The target is an actinomycete protein annotated as polyketide cyclase / dehydrase and lipid transport.

Target sequence: MPQVDVVDETFVVAPPGAVAAVFADPAAWRGFWPDLRPKVYADRGDEGMRWTVTGALTGTMEVWLEPVLDGTLLHYFLRADLPGSPSPRRLHREKTRRQLAAKALAFRLKTILEDGRAPGCAP

Starting nanobody: QVQLVESGGGLVQSGDSLRLSCTASGRTFAGLPLGWYRQAPGKRRELVADINALGETNYADSVKGRFTISRDNTKDTVYLQMNSLKPEDTAVYYCNARNGRTGEEYWGKGTQVTVSS

The two are predicted to dock like this:
Amino acid sequence: MPQVDVVDETFVVAPPGAVAAVFADPAAWRGFWPDLRPKVYADRGDEGMRWTVTGALTGTMEVWLEPVLDGTLLHYFLRADLPGSPSPRRLHREKTRRQLAAKALAFRLKTILEDGRAPGCAP
Amino acid sequence: QVQLVESGGGLVQSGDSLRLSCTASGRTFAGLPLGWYRQAPGKRRELVADINALGETNYADSVKGRFTISRDNTKDTVYLQMNSLKPEDTAVYYCNARNGRTGEEYWGKGTQVTVSS
């Protein structure tokens, strides 16, 4: 079992192709996961992307893009381990941190794709 | 499949401002890395500014502090606000979008910007 097992599901009012395009750009990965080094092992186009990850964690990460009504249900998965022999308290903090980061990423996507504004831009 | 149309170019005087727009049709810009390039006569096409889906921007040194790139994904539009224009900014300006999956690039036909002294 992975030590860090994060699932997030968020609806984005944008077509799956627009969401997929964001995750297809490697420059965006540095913005989303600055301490991870994702490497694609399955590119599923408009259905999503699967990565192996190294760096602060080692394991796998995936997005699955489910077309729902006029948008996309974004499914995010992170299944990875911390290096060494981390304490239970460190594991809990890391899982919590990654869960919050996954939700924040999803809401950043909603803001970008639903509102059309660049992050950090005033109206 | 994707058609890019630039607008907003023209003839202006040194120190003036212009705002360029580029609109996609046929397919959405949403999620794609976007950019503005320019080509002066006798010179190679050069990057002016780019913006990714996250809103992260990069600028050529020659335009930093004077030009601002932005995007509106709901209108499939990318903008270039050009302030404090100089004669050396005279060029044809091209809009670019890139498919990050395939590396395929889409270019507009360009819009002429001419800055007189």

All structures and changes in binding described here are computed, not measured.

## Round 1: Ala30 and Pro33

The nanobody first receives Ala30→Ile + Pro33→Arg, in CDR1. Ala30 grazes target Ala18, Ala21 and Leu113, while Pro33 rests on target Asp25. The pair is expected to reduce affinity, so the starting nanobody remains the parent sequence. No reliable binding mode emerges to show why.

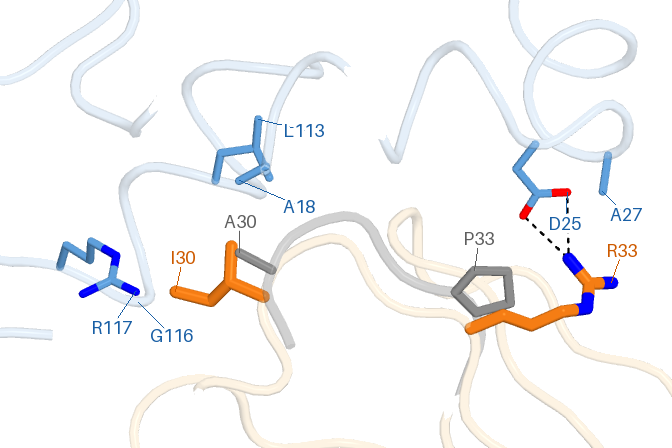
Ala30→Ile + Pro33→Arg, with old side chains gray, new ones orange and target residues, including Ala18, Asp25 and Leu113, blue. These views use one predicted model apiece and draw its polar contacts as dashes; only those that persist from model to model count as bonds in the text.

## Round 2: Ala30, Gly31 and Leu54

In Ala30→Tyr + Gly31→Ile + Leu54→Tyr, the small CDR1 residues being replaced skim target Ala18, Ala21 and Leu113. Leu54, in CDR2, sits against the target's helical Ala28, Gly31, Phe32 and Arg108. The result is a predicted loss. The variant cannot be placed confidently, perhaps because the larger side chains crowd the helices.

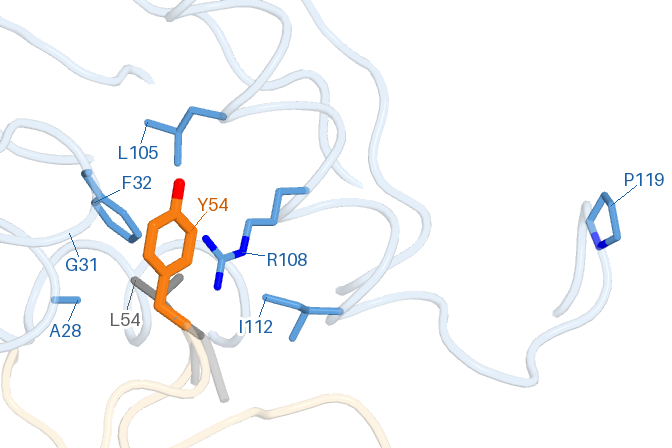
Leu54→Tyr among target Ala28, Gly31, Phe32 and Arg108.

## Round 3: Leu54, Arg98 and Arg101

Leu54→Met + Arg98→Ser + Arg101→Leu changes that same leucine along with CDR3. Arg98 brushes target Asp25, while Arg101 forms a salt bridge with target Asp43 and a hydrogen bond to the Gly45 backbone. The combination is predicted to be damaging. Its geometry is uncertain, but a leucine side chain could make neither of Arg101's polar bonds.

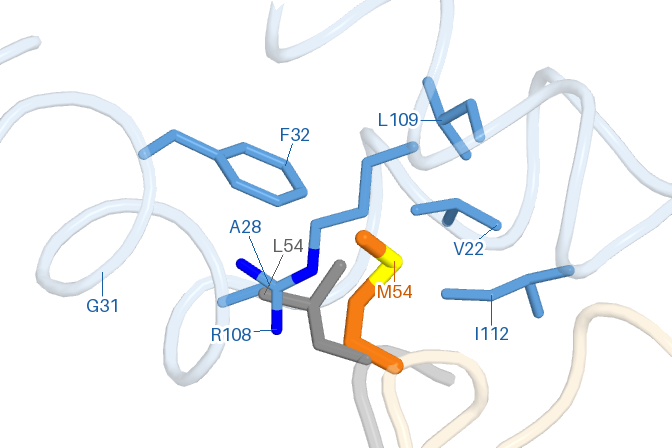
Leu54→Met beside target Ala28, Phe32, Arg108 and Ile112.

## Round 4: Gly31 and Gly100

Gly31→Arg + Gly100→Asn replaces glycines that lightly touch the target, the first at Ala18, Ala21, Val22 and Leu113, the second at Ala24. This is expected to reduce affinity, and the parent stays unchanged. There is no trustworthy pose, though a long, charged arginine plausibly suits that nonpolar patch poorly.

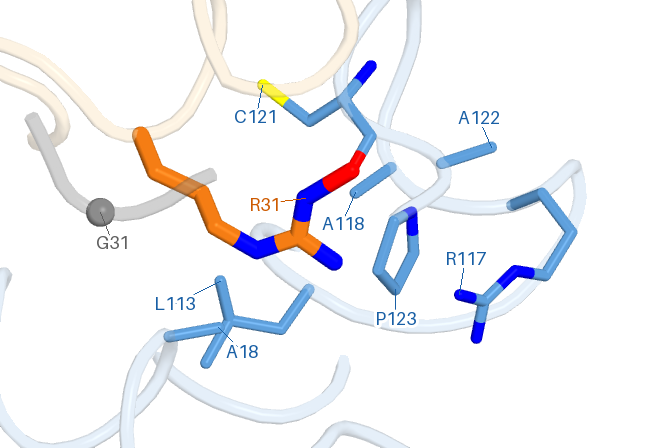
Binder Gly31→Arg near target Ala18, Leu113 and Arg117.

## Round 5: Glu56 and Gly100

Next comes Glu56→Tyr + Gly100→Leu. Glu56, in CDR2, just reaches target Ala27, Gly31 and Arg108, and Gly100 grazes target Ala24. The predicted gain is large, and both swaps enter the parent sequence.

Tyr56 lies against target Gly31, and Leu100 against target Ala24 and Asp25. The nanobody also shifts, so that Arg101 meets target Ala20 and pairs with Asp46. Pro33 and Ala53 loosen from target Asp25 and Val22, and framework Asn73 loses its hydrogen bond to target Ile112. Glycine and alanine leave a helix surface open to large side chains, so better coverage probably helps, though neither swap can be credited alone.

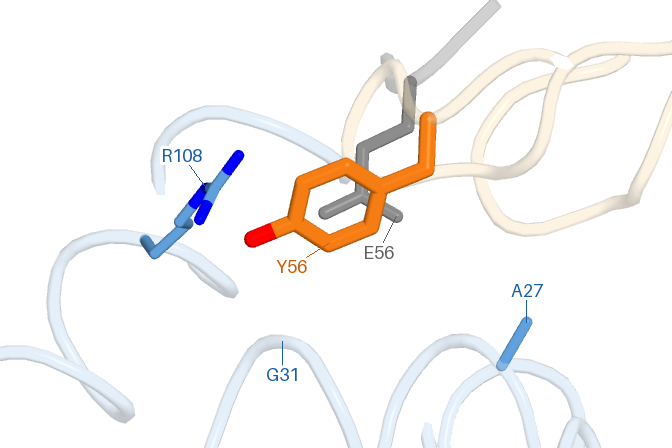
Glu56→Tyr with target Ala27, Gly31 and Arg108.

## Round 6: Leu32 and Tyr56

Leu32→Phe + Tyr56→Lys alters a CDR1 leucine at the edge of target Ala21 and the tyrosine covering target Gly31. It is expected to reduce affinity sharply. The new phenylalanine settles on Ala21, but Lys56 finds no lasting partner, and Leu54 loses a backbone hydrogen bond to target Arg108. Losing the tyrosine ring and adding positive charge near Arg108 may both hurt.

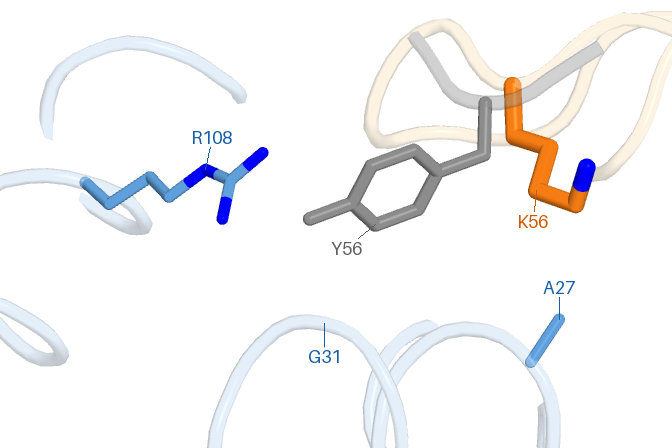
Tyr56→Lys with target Ala27, Gly31 and Arg108.

## Round 7: Tyr56, Asn99 and Arg101

Tyr56→Asn + Asn99→Arg + Arg101→Tyr replaces the ring on target Gly31, an asparagine brushing target Ala21, and the arginine engaging target Ala20 and Asp46. A large predicted loss follows. The complex is not modelled reliably, but giving up both ring packing and a salt bridge is a plausible cause.

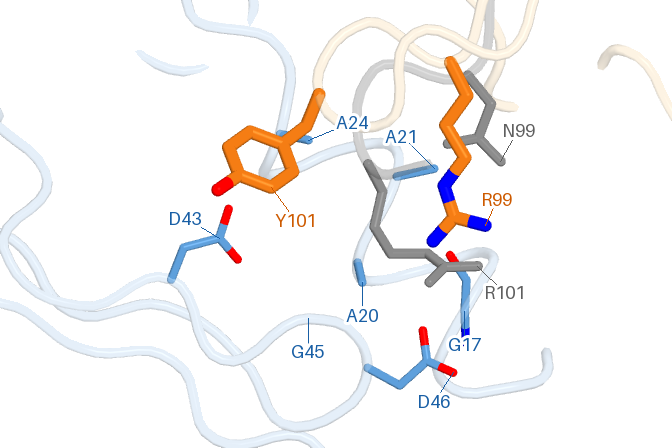
Arg101→Tyr + Asn99→Arg, laid onto the parent's pose, near target Ala20, Ala21 and Asp46.

## Round 8: Ala30 and Asn99

Ala30→Lys + Asn99→Leu changes marginal contacts with target Ile112 and Ala21, respectively. It is predicted to be severely damaging. Lys30 reaches target Leu113, Tyr56 adds target Ala27, and Asn73 regains its hydrogen bond. However, Leu99 holds no stable contact, Leu54 leaves target Gly31, and Arg101 leaves target Ala20. This mixed exchange does not readily explain so large a loss.

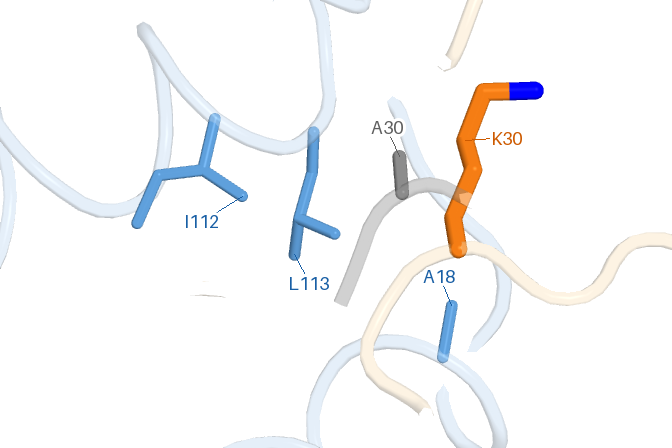
Ala30→Lys beside target Ala18, Ile112 and Leu113.

## Round 9: Leu54 and Asn99

The swaps are Leu54→Glu + Asn99→Arg. Leu54 nestles among target Ala28, Gly31, Phe32, Arg108 and Ile112, while Asn99 skims target Ala21. Predicted affinity falls steeply, and no convincing pose results. Burying a carboxylate in that largely hydrophobic site would probably be costly, even with Arg108 nearby.

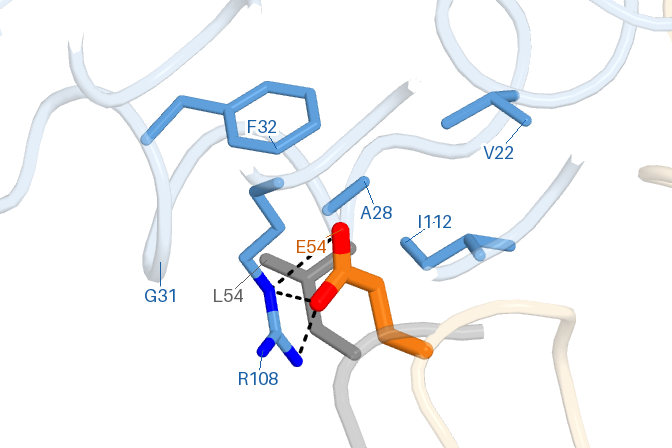
Leu54→Glu among target Ala28, Phe32, Arg108 and Ile112.

## Round 10: Gly31 and Arg101

Gly31→Ala + Arg101→Asn acts on a glycine loosely touching target Ala21, Val22, Ile112 and Leu113, and on the arginine contacting target Ala20 and Asp46. The pair is expected to enhance affinity and is carried forward.

Ala31 meets target Ala18. Asn101 fits against target Ala20, Ala21 and Gly45 and hydrogen-bonds to Asp46. Close packing by compact residues apparently outweighs losing the salt bridge, along with Leu54's contact with target Gly31 and its hydrogen bond to Arg108.

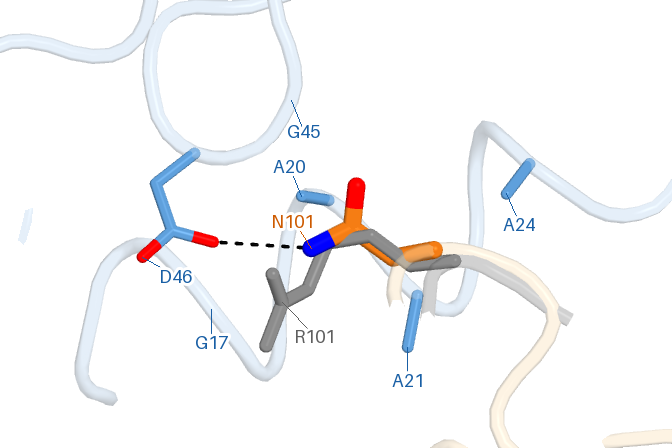
Arg101→Asn with target Ala20, Ala21, Gly45 and Asp46.

## Round 11: Ala31, Tyr56 and Asn99

Ala31→Tyr + Tyr56→Met + Asn99→Ser replaces residues touching target Ala18, Gly31 and, faintly, Ala21. The predicted loss is large. Tyr31 spreads over target Ala18, Ala21 and Leu113, and Met56 over target Ala27 and Gly31. Yet Ser99 sits free, and Asn101 loses its hold on target Ala20, Gly45 and Asp46, suggesting that the added packing comes at CDR3's expense.

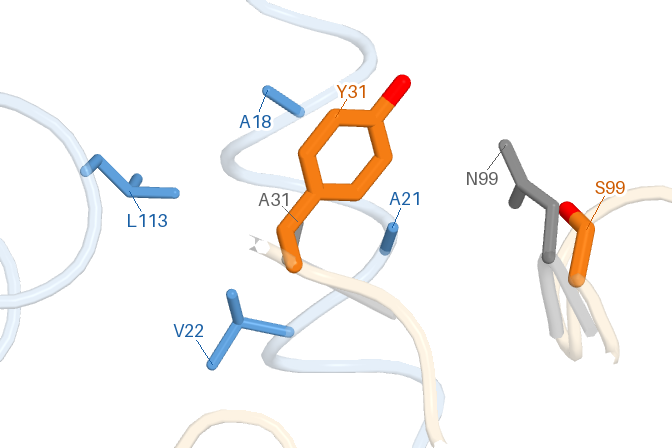
Ala31→Tyr + Asn99→Ser near target Ala18, Ala21, Val22 and Leu113.

## Round 12: Ala31 and Pro33

With Ala31→Met + Pro33→Ala, CDR1 gives up the alanine on target Ala18 and the proline grazing target Asp25. This is predicted to be strongly damaging. Without a dependable structure the cause is uncertain, though methionine may be too large for the position.

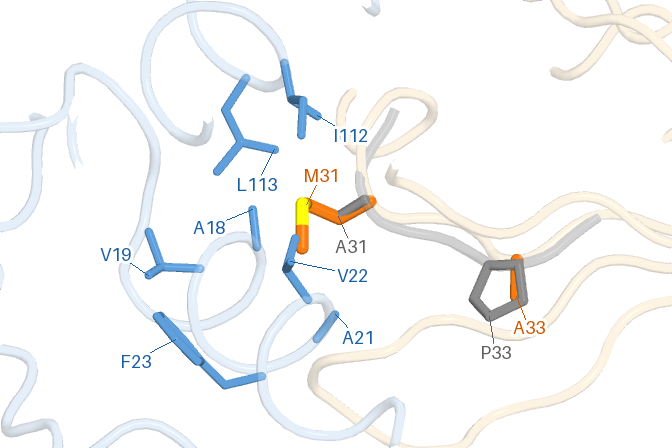
Ala31→Met + Pro33→Ala, laid onto the parent's pose, near target Ala18, Val22 and Leu113.

## Round 13: Ala30 and Tyr56

Ala30→Ile + Tyr56→Ile replaces an alanine skimming target Ile112, Leu113 and Gly116, and the ring on target Gly31. The swaps are expected to reduce affinity. Ile30 leans on target Leu113, but Ile56 only brushes target Ala27 and Gly31. A branched side chain probably covers this flat surface less well than a ring.

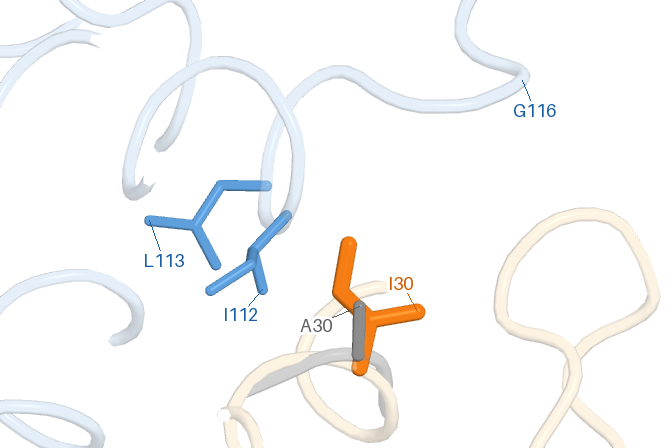
Ala30→Ile beside target Ile112, Leu113 and Gly116.

## Round 14: Pro33 and Asn99

Pro33→Ile + Asn99→His alters light contacts with target Asp25 and Ala21, respectively. The outcome is a large predicted loss. Both new residues remain peripheral, while Ala30 gains target Leu113 and Asn101 slips off target Gly45. CDR3 may be disturbed, but these modest changes explain little.

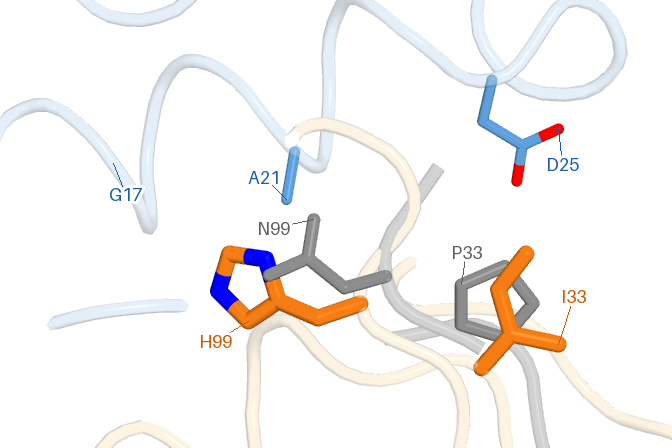
Asn99→His + Pro33→Ile with target Gly17, Ala21 and Asp25.

## Round 15: Arg27 and Ala53

In Arg27→Tyr + Ala53→Ile, the outgoing CDR1 arginine grazes target Pro15, and the CDR2 alanine target Val22 and Ile112. The pair is expected to reduce affinity greatly. Tyr27 makes no persistent contact, while Ile53 presses on Val22 and Ile112 and its neighbour Leu54 loses Ile112. The added bulk may compete with the leucine for that surface.

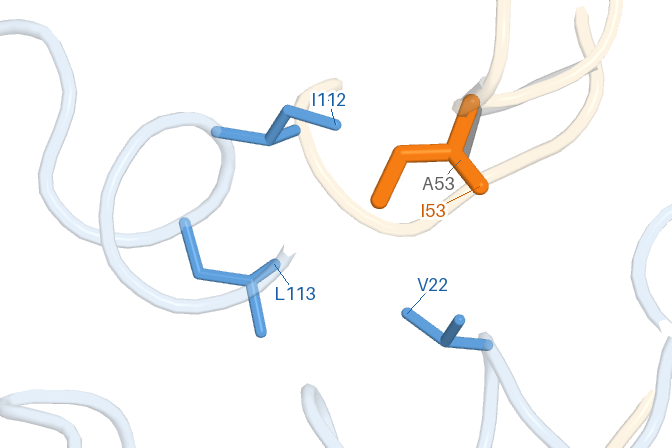
Ala53→Ile near target Val22, Ile112 and Leu113.

## Round 16: Pro33, Asn99 and Thr102

The swaps are Pro33→Val + Asn99→Asp + Thr102→Arg. Pro33 and Asn99 lightly touch target Asp25 and Ala21, and Thr102 has no regular partner. The set is predicted to be advantageous and joins the parent sequence.

Val33 and Asp99 stay marginal, but Arg102 forms a salt bridge with target Asp46. Ala30 also closes onto target Leu113, and Tyr56 onto target Ala27. The new charge pair is an attractive explanation, although no variant isolates it.

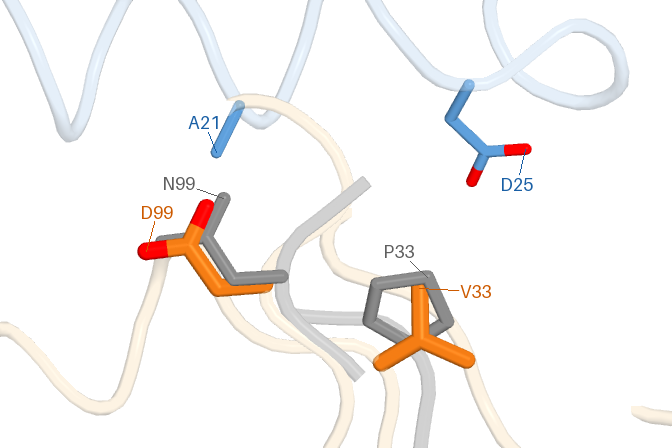
Pro33→Val + Asn99→Asp with target Ala21 and Asp25.

## Round 17: Leu54 and Asn101

Leu54→Thr + Asn101→His replaces the leucine on target Ala28, Phe32, Arg108 and Ile112, and the asparagine on target Ala20, Ala21, Gly45 and Asp46. It brings a predicted loss, so the parent stands.

Thr54 gains a backbone hydrogen bond to Arg108 but packs against only Ala28 and Phe32. His101 keeps the asparagine's partners and adds target Gly17, yet Arg102's salt bridge breaks, Leu100 leaves target Ala24, and Tyr56 leaves target Gly31. Threonine may underfill its site while histidine crowds its neighbours.

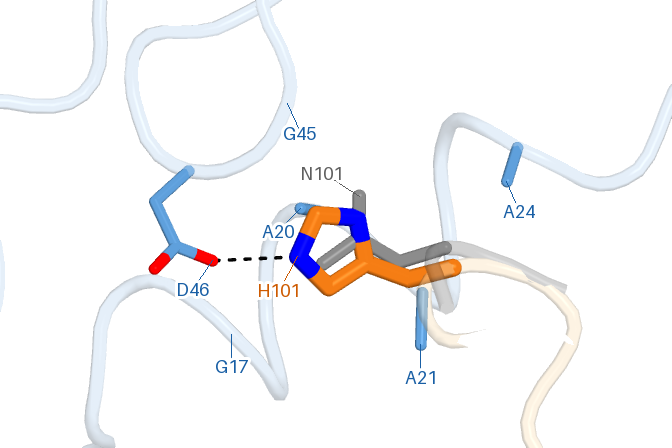
Asn101→His among target Gly17, Ala20, Ala21, Gly45 and Asp46.

## What the predictions favor

The best design comes from round 16 and is predicted to bind far better than the start, with a confidently modelled interface. It carries Gly31→Ala + Pro33→Val + Glu56→Tyr + Asn99→Asp + Gly100→Leu + Arg101→Asn + Thr102→Arg.

Final nanobody: QVQLVESGGGLVQSGDSLRLSCTASGRTFAALVLGWYRQAPGKRRELVADINALGYTNYADSVKGRFTISRDNTKDTVYLQMNSLKPEDTAVYYCNARDLNRGEEYWGKGTQVTVSS

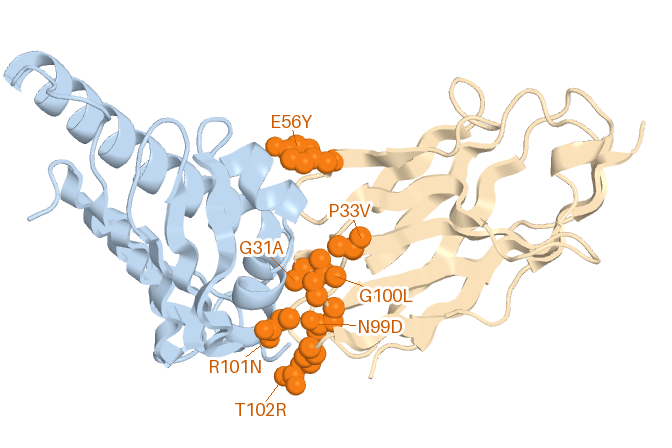
The final complex, with the target pale blue, the binder pale orange and side chains that differ from the start as orange spheres.

The predictions favor hydrophobic coverage of the target's helices: binder Leu54 against Ala28, Phe32, Arg108 and Ile112, a tyrosine ring at 56 over Ala27 and Gly31, and leucine at 100 on Ala24 and Asp25. The target's acidic loop residues suit polar partners, with binder Asn52 hydrogen-bonding to Asp25, and a compact Asn101 and positive Arg102 sharing Asp46. In CDR1, small residues fit best, with Thr28 and Ala31 on target Ala18, and Ala30 on target Ile112 and Leu113.

Because swaps always come in groups, these preferences remain inferences. Still, the predictions argue against bulk at binder positions 30, 31 and 53, against replacing Leu54 or Tyr56, and against new contacts that pull CDR3 away from target Gly45 and Asp46.